User: The target is bacterial ribosome-binding factor A: MVTERILRVNQLLKKELSSILSREIVFPDNCLVSISRAEATPNLQQARIYITVFPADKKQEVIASLQRRVYNIQQQLNKRLKMRPVPRIEIRADEGELKAQRIREILDSL

The starting nanobody, numbered sequentially along its chain, is: QVQLQESGGGLVQAGGSLRLTCALSERTFSINAVGWFRQPPGKEREFVASLSWNSGTPHYTDSVKGRFTISRDNAENTLYLQMNSLKTEDTAVYYCAASNYFAYSNAKLYQYWGQGTQVTVSS

Folding the sequences together gives this model.
């Protein structure tokens, strides 16, 4: 069961990490990248951060780039959050789906 | 679905100022980037300024740095473009745009667009 505290932490993590990534990371301009969700553990020691990337053949490149920077991203997160502990983040690809036709239309326009 | 509506365009003398406003629908959840683009007469649409939705970090094309300021009102879901020291070269239709994804100067990464507002700068 996910408590209201965990839901608030997940929302906070998504918001603060979106701010950090938009300031610190330059993503390739030929792919769509966003943070889709954050999932903290109940004890708040860890959190998985799911990243949406399209097209799929760009997914591993973007995820690997974020993973190489995870220490610095974590340090920025630690400075921004007042909560203790600050969850240790783990970057993961979000394997969720958008409608294929809409994704194709966006990517074809790139 | 996100809807955008620009206002504040018009005719102004060179050296003057205008403030453009873009109202975003209250269904703006999951927006990561917003921006202003312009289309001068007979030219392709070009980047003016962008703002990271959550951090407030702005980016500007070189020709408007120091003259234009992009900002947002956190309470009103409103994006602004303050345009000072206007030049005849700033004459264009100005569009606000929003993206669900991280985006900067590439218009193709923005999914939601307003109808545009005309800015005309006379000498």

Expert: All structures and outcomes here are computed predictions, and none has been checked by experiment.

User: Would a design with Y101I and F102M outcompete the starting nanobody for the target?

Expert: No, it is predicted to lose by a wide margin. In the baseline's CDR3, Y101 lies against the target's L32, V33 and S34 strand. F102 contacts target S18, L21, S22, F27, V33 and S34, and shares a backbone hydrogen bond with V33. With both rings replaced, no reliable pose emerges, and neither mutation can be blamed alone.

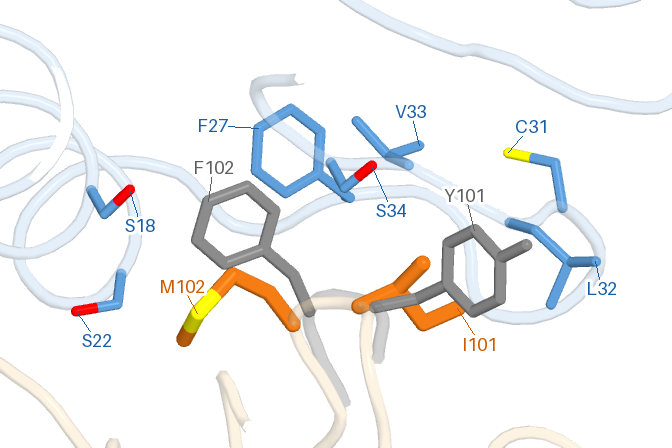
Y101I and F102M laid onto the earlier pose near target F27 and L32 to S34, with old side chains gray, new ones orange and target residues blue. In every panel, a dashed line is a polar contact in that particular model; only those that persist from model to model count as bonds in the text.

User: Does binding survive F102V intact?

Expert: No, predicted binding weakens drastically, and the complex has no dependable pose. Valine is hydrophobic too, but it is short and branched, and probably cannot span the space from the target's S18 to S22 helix across to its V33 strand as phenylalanine does.

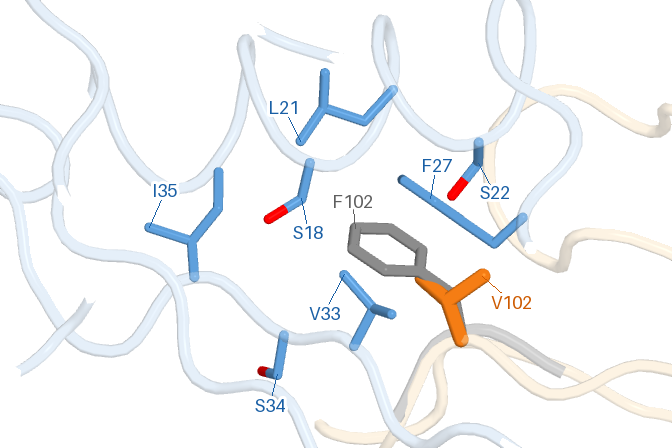
F102V beside target S18, L21, S22, F27 and V33.

User: Give me a call on N100F with L109V: keep, cut, or indifferent?

Expert: Cut; predicted binding worsens. In CDR3, N100 only grazes target S34, whereas F100 rests against target R102, and the nanobody's Y101 gains contact with target I106. Meanwhile, shortening L109 to valine trades target D29 and L110 for L32. The new contacts may not repay that loss, though the two effects cannot be separated.

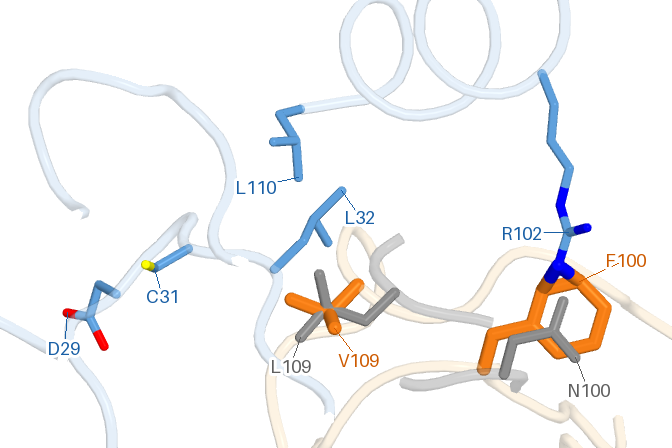
N100F and L109V with target D29, L32, R102 and L110.

User: Is it true that F102Y with Q111L would leave binding unaffected?

Expert: No, modelled binding drops steeply, leaving no trustworthy pose. Tyrosine adds a hydroxyl to the closely surrounded F102 ring, where it may lack room or a partner. Q111, also in CDR3, only brushes target L32, R102 and I106, so I suspect F102Y more, without being able to isolate it.

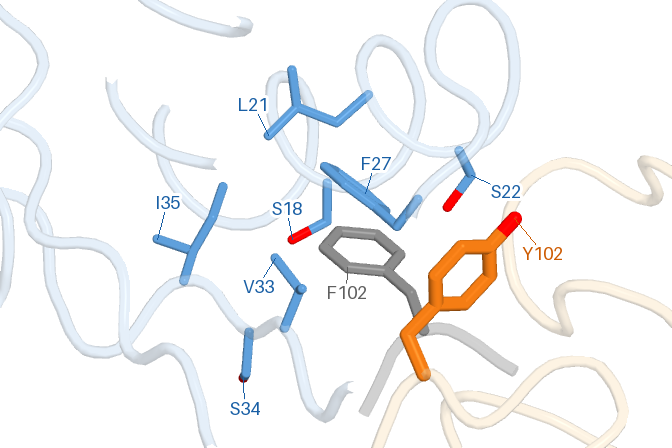
F102Y among target S18, L21, S22, F27 and V33.

User: Would an L109F design outcompete the baseline?

Expert: No, it would plausibly lose heavily. The nanobody's L109 nestles against target D29 and L110, and with phenylalanine there the prediction cannot settle on a pose. A larger, flat ring may fit poorly where leucine sits comfortably.

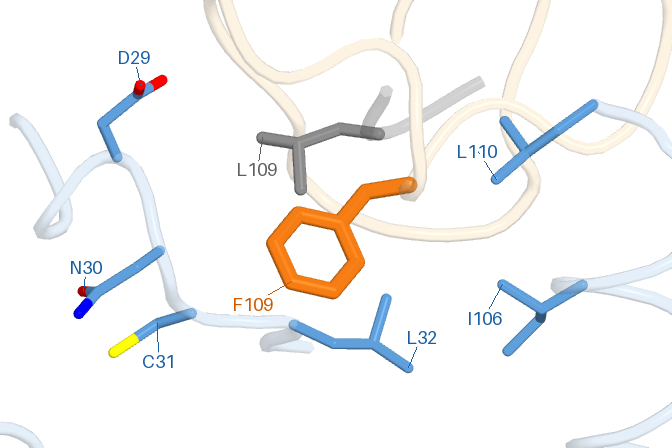
L109F near target D29, N30, L32 and L110.

User: Does binding survive N54H with Y101I intact?

Expert: No, it is expected to weaken severely, with no clear pose. N54 in CDR2 leans on target S19, and histidine is bulkier. Isoleucine removes the broad Y101 ring from the target's L32 to S34 strand. Both designs containing Y101I fare badly, but each has a second mutation.

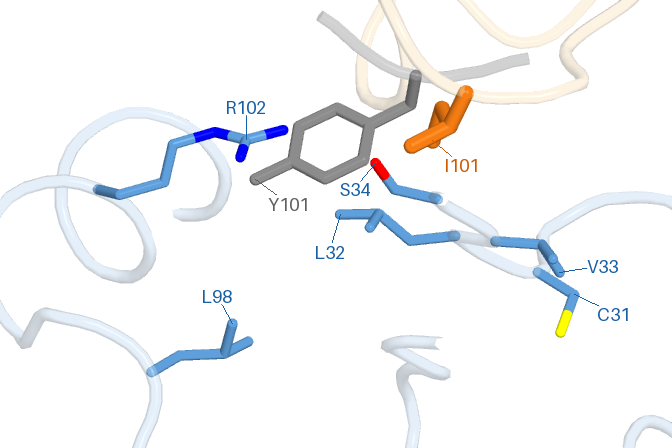
Y101I beside target L32, V33 and S34.

User: What is your call on S52F with Y104T: keep, cut, or indifferent?

Expert: Keep; predicted binding improves, and this becomes the baseline. In CDR2, S52 scarcely reaches target S22, while F52 packs against it, and the nanobody's S55 gains contact with target R23. In CDR3, T104 gives up tyrosine's hydrogen bond to the target's I25 backbone and just skims D29. F102 also loses touch with target L21. Better coverage of the helix may outweigh these losses, but the gain belongs to the pair.

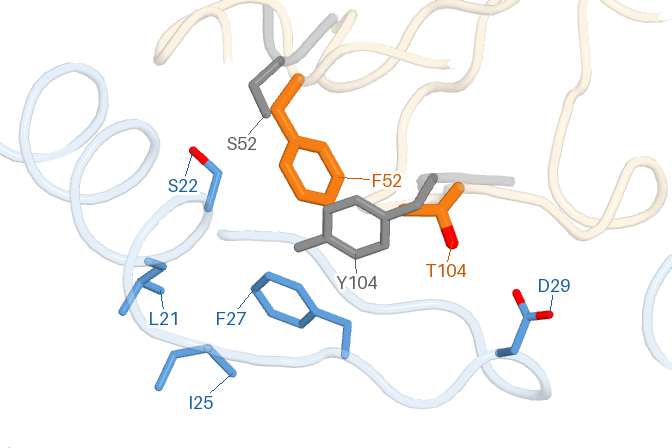
S52F and Y104T with target S22, I25, F27 and D29.

User: Is it true that S55G with F102M would leave binding unaffected?

Expert: No, computed binding falls sharply, and no convincing pose remains. S55 in CDR2 touches target S19 and R23 and hydrogen-bonds to S22, while glycine has no side chain to offer. Methionine replaces the rigid F102 ring with a flexible chain. Either change could be costly.

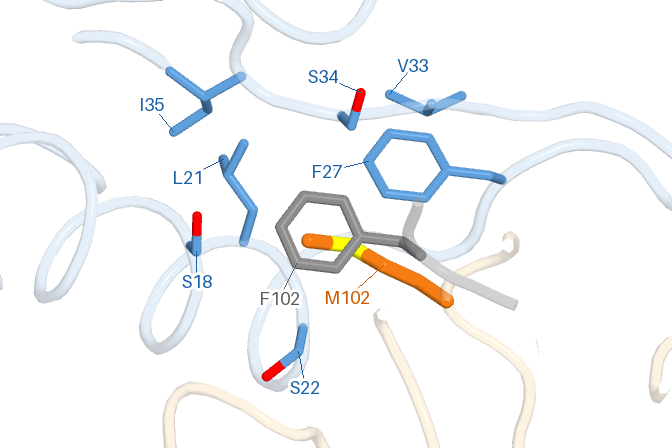
F102M among target S18, S22, F27, V33 and S34.

User: Would F52L with T104S outcompete the baseline?

Expert: No, it is predicted to fall far behind, with its placement uncertain. Leucine removes the F52 ring that rests on target S22, and serine trims a methyl group from T104, which hardly meets target D29. The lost ring seems the likelier cause, although the mutations come together.

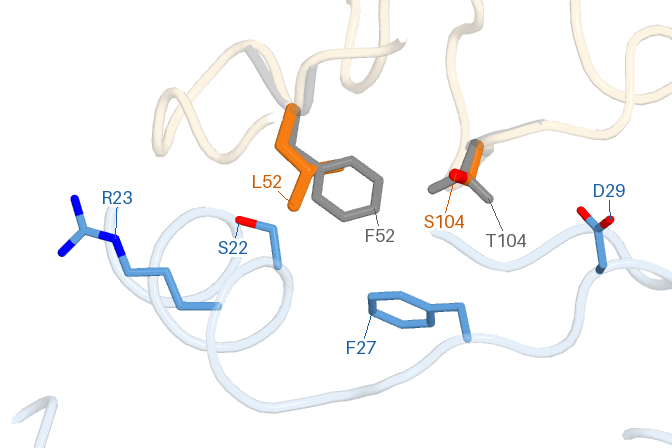
F52L and T104S laid onto the earlier pose near target S22, R23, F27 and D29.

User: Does binding survive F52L with N54L intact?

Expert: No, predicted binding is much weaker, again without a settled pose. Besides removing the ring from target S22, this design swaps the polar N54 for a hydrophobic residue beside target S18 and S19. Leucine may suit those serines poorly, though F52L could account for the loss by itself.

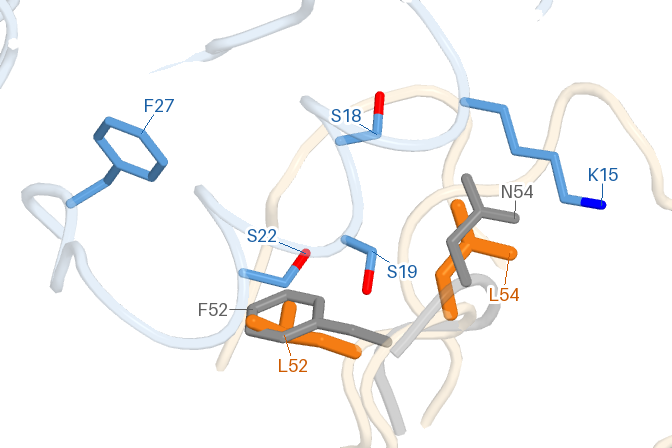
F52L and N54L near target S18, S19, S22 and F27.

User: Y101N: keep, cut, or indifferent?

Expert: Cut; modelled binding worsens greatly and the pose becomes unreliable. This mutation isolates the nanobody's position 101. Small, polar asparagine probably cannot replace the surface that tyrosine lays across target L32, V33 and S34.

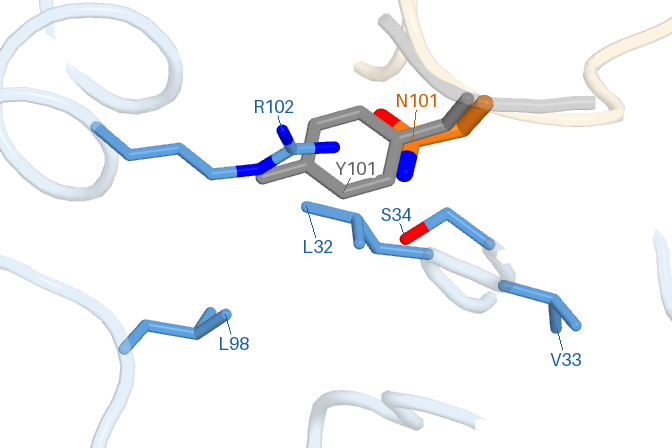
Y101N beside target L32, V33 and S34.

User: Is it true that Y101W with F102I would leave binding unaffected?

Expert: No, a large drop is predicted, with no firm pose. Tryptophan keeps an aromatic ring beside the target's L32 strand, but a bigger one. Isoleucine is branched like valine and may leave the F102 site near target F27 and V33 poorly filled. Whether tryptophan alone is tolerated stays open.

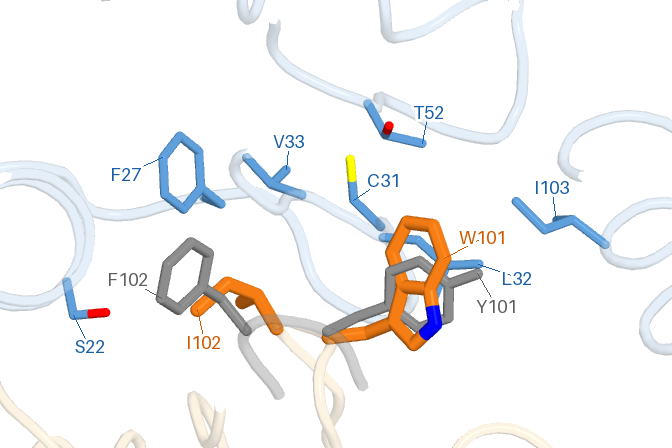
Y101W and F102I near target S22, F27, L32 and V33.

User: Would a K108Y design outcompete the baseline?

Expert: No, it would plausibly lose. K108 in CDR3 hydrogen-bonds to the backbone of target S109 and lies along S109 and L110, at the end of the target chain. Tyrosine makes only glancing contact with S109. A flexible, positive side chain seems better suited to the exposed backbone oxygens there.

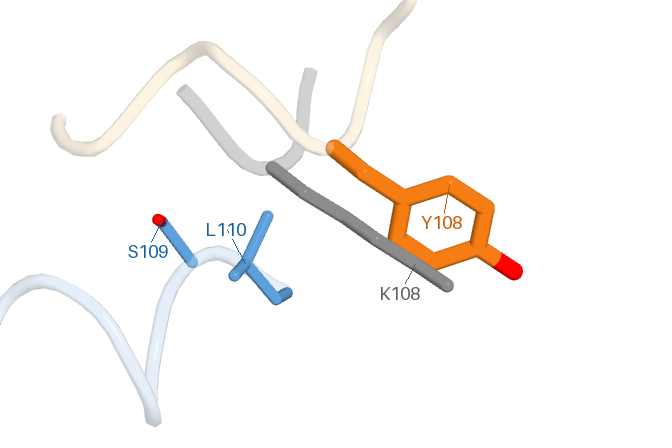
K108Y beside target S109 and L110.

User: Does binding survive T57R intact?

Expert: Yes, and it is predicted to improve, so T57R joins the baseline. T57 in CDR2 now makes only faint contact with target S22 and R23. Arginine hydrogen-bonds to the backbone of target S22, R23 and I25, where a helix gives way to a loop. Its long, positive side chain probably suits the carbonyl oxygens left free at a helix end. Elsewhere, the nanobody's Q111 gains contact with target I106, and K108 loses its bond to target S109, which is evidently dispensable here.

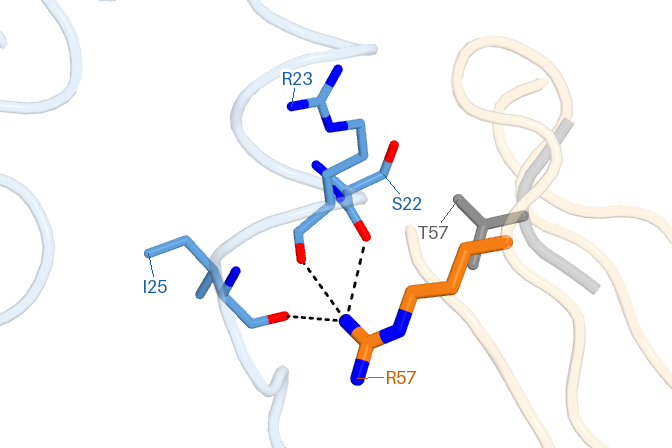
T57R beside target S22, R23 and I25.

User: Give me a call on A103V with T104Y: keep, cut, or indifferent?

Expert: Keep; predicted binding improves, and both enter the baseline. Neither old CDR3 residue holds a steady contact. V103 lightly touches target C31 and L32, while the restored Y104 packs against target F27 and hydrogen-bonds to its backbone. The nanobody's N106 moves its hydrogen bond from the target's D29 backbone to N30, which L109 now touches too. S55 loses target S19, and K108 loses target L110. Tyrosine makes the more substantial new contacts, but valine may help position the loop.

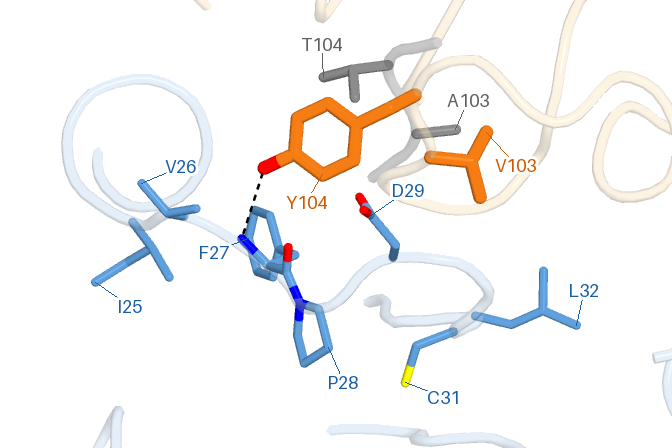
A103V and T104Y with target F27, D29, C31 and L32.

User: Is it true that Y104I would leave binding unaffected?

Expert: No, predicted binding drops a long way. Isoleucine loses both the packing and the hydrogen bond with target F27 and finds no lasting partner, although the nanobody's K108 regains target L110. Tyrosine's reach and hydroxyl appear important in this baseline. Threonine served in an earlier one, so the need may depend on neighbouring residues.

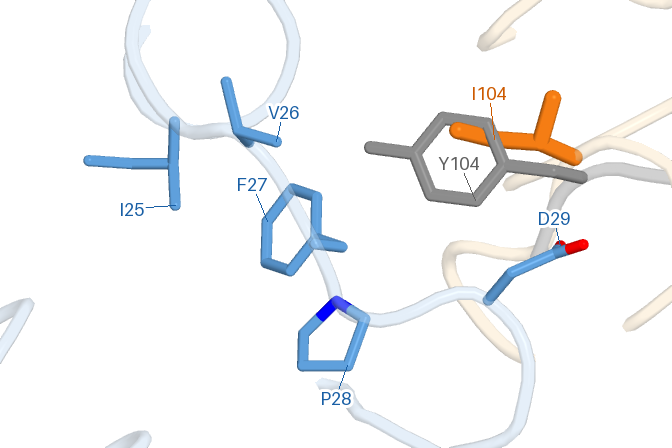
Y104I beside the target loop from I25 to D29.

User: Would F52H with Q111E outcompete the baseline?

Expert: No, it is expected to lose badly. F52 now contacts both S22 and F27 of the target, and the more polar histidine keeps only S22. The nanobody's Y104 also loses its hold on target F27, and S55 its packing on S22. E111 sits closer against target I106 than glutamine does, but brings a charge to a hydrophobic residue. F52 and Y104 may support each other around F27, though Q111E could share the blame.

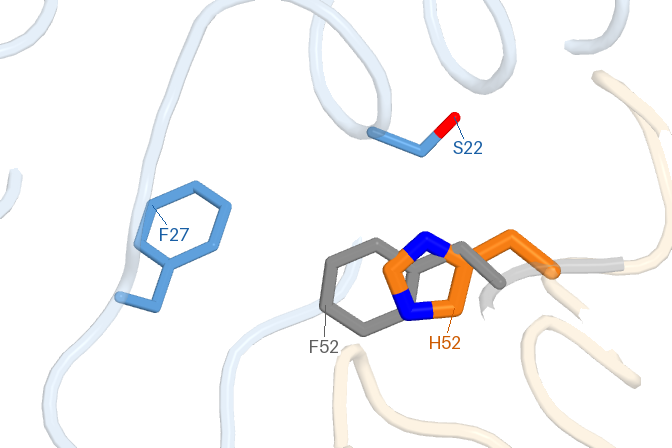
F52H beside target S22 and F27.

User: Does binding survive R57P intact?

Expert: No, it weakens greatly in the prediction. R57 in this baseline hydrogen-bonds to the target's R23 backbone, whereas proline has no donor and makes no stable contact. Nearby, N54 loses target S18, and S55 gives up target S22 while gaining a hydrogen bond to R23. Proline's rigidity probably distorts CDR2 as well.

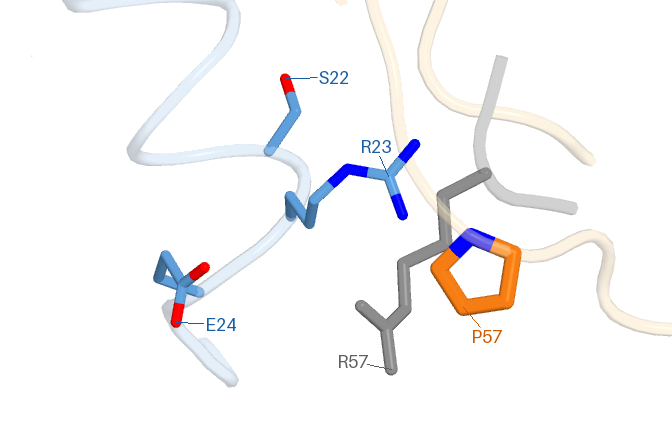
R57P near target S22, R23 and E24.

User: N54Y with F102D: keep, cut, or indifferent?

Expert: Cut; computed binding is far worse, with no credible pose. Tyrosine adds bulk where N54 meets target S18 and S19. Aspartate puts a negative charge in place of the F102 ring next to target F27 and V33, which is likely costly, although the mutations are not separated.

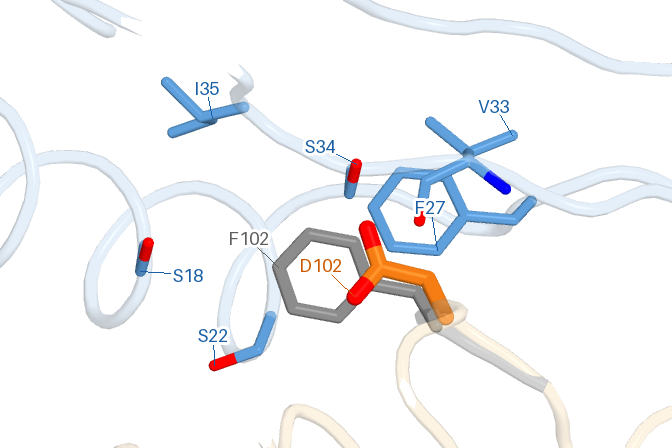
F102D laid onto the earlier pose among target S18, S22, F27, V33 and S34.

User: Which design comes out best, and what does this target want from a binder?

Expert: The best design carries S52F, T57R and A103V, with position 104 back to tyrosine. It is predicted to bind far better than the start, with a confidently modelled interface.

Its sequence is: QVQLQESGGGLVQAGGSLRLTCALSERTFSINAVGWFRQPPGKEREFVASLFWNSGRPHYTDSVKGRFTISRDNAENTLYLQMNSLKTEDTAVYYCAASNYFVYSNAKLYQYWGQGTQVTVSS

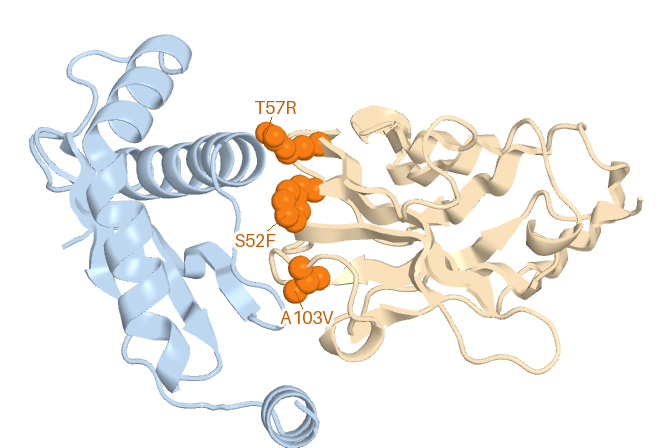
The whole final complex, with the target pale blue, the nanobody pale orange and side chains that differ from the start as orange spheres.

The predictions favor an aromatic core in CDR3. The nanobody's Y101 covers the target's L32 to S34 strand, while F102 fits between that strand, F27 and the S18 to S22 helix and bonds to the V33 backbone. Every design replacing either fares much worse, though only Y101N and F102V show this alone. Around target F27, the predictions favor tyrosine at 104 and, on evidence from paired mutations, phenylalanine at 52.

Along the target's helix, they favor keeping the small, polar N54 and S55, neither of which is changed alone, and a long hydrogen-bond donor, R57, for the backbone at the helix end. At the other edge, N106 bonds to target N30, and the nanobody's L109 fits against target N30, L32 and L110. V103 is retained, but its own contribution is unknown.

The predictions argue against shrinking the core rings, putting isoleucine at 104 or proline at 57, and adding aromatic bulk at the nanobody's 108 or 109.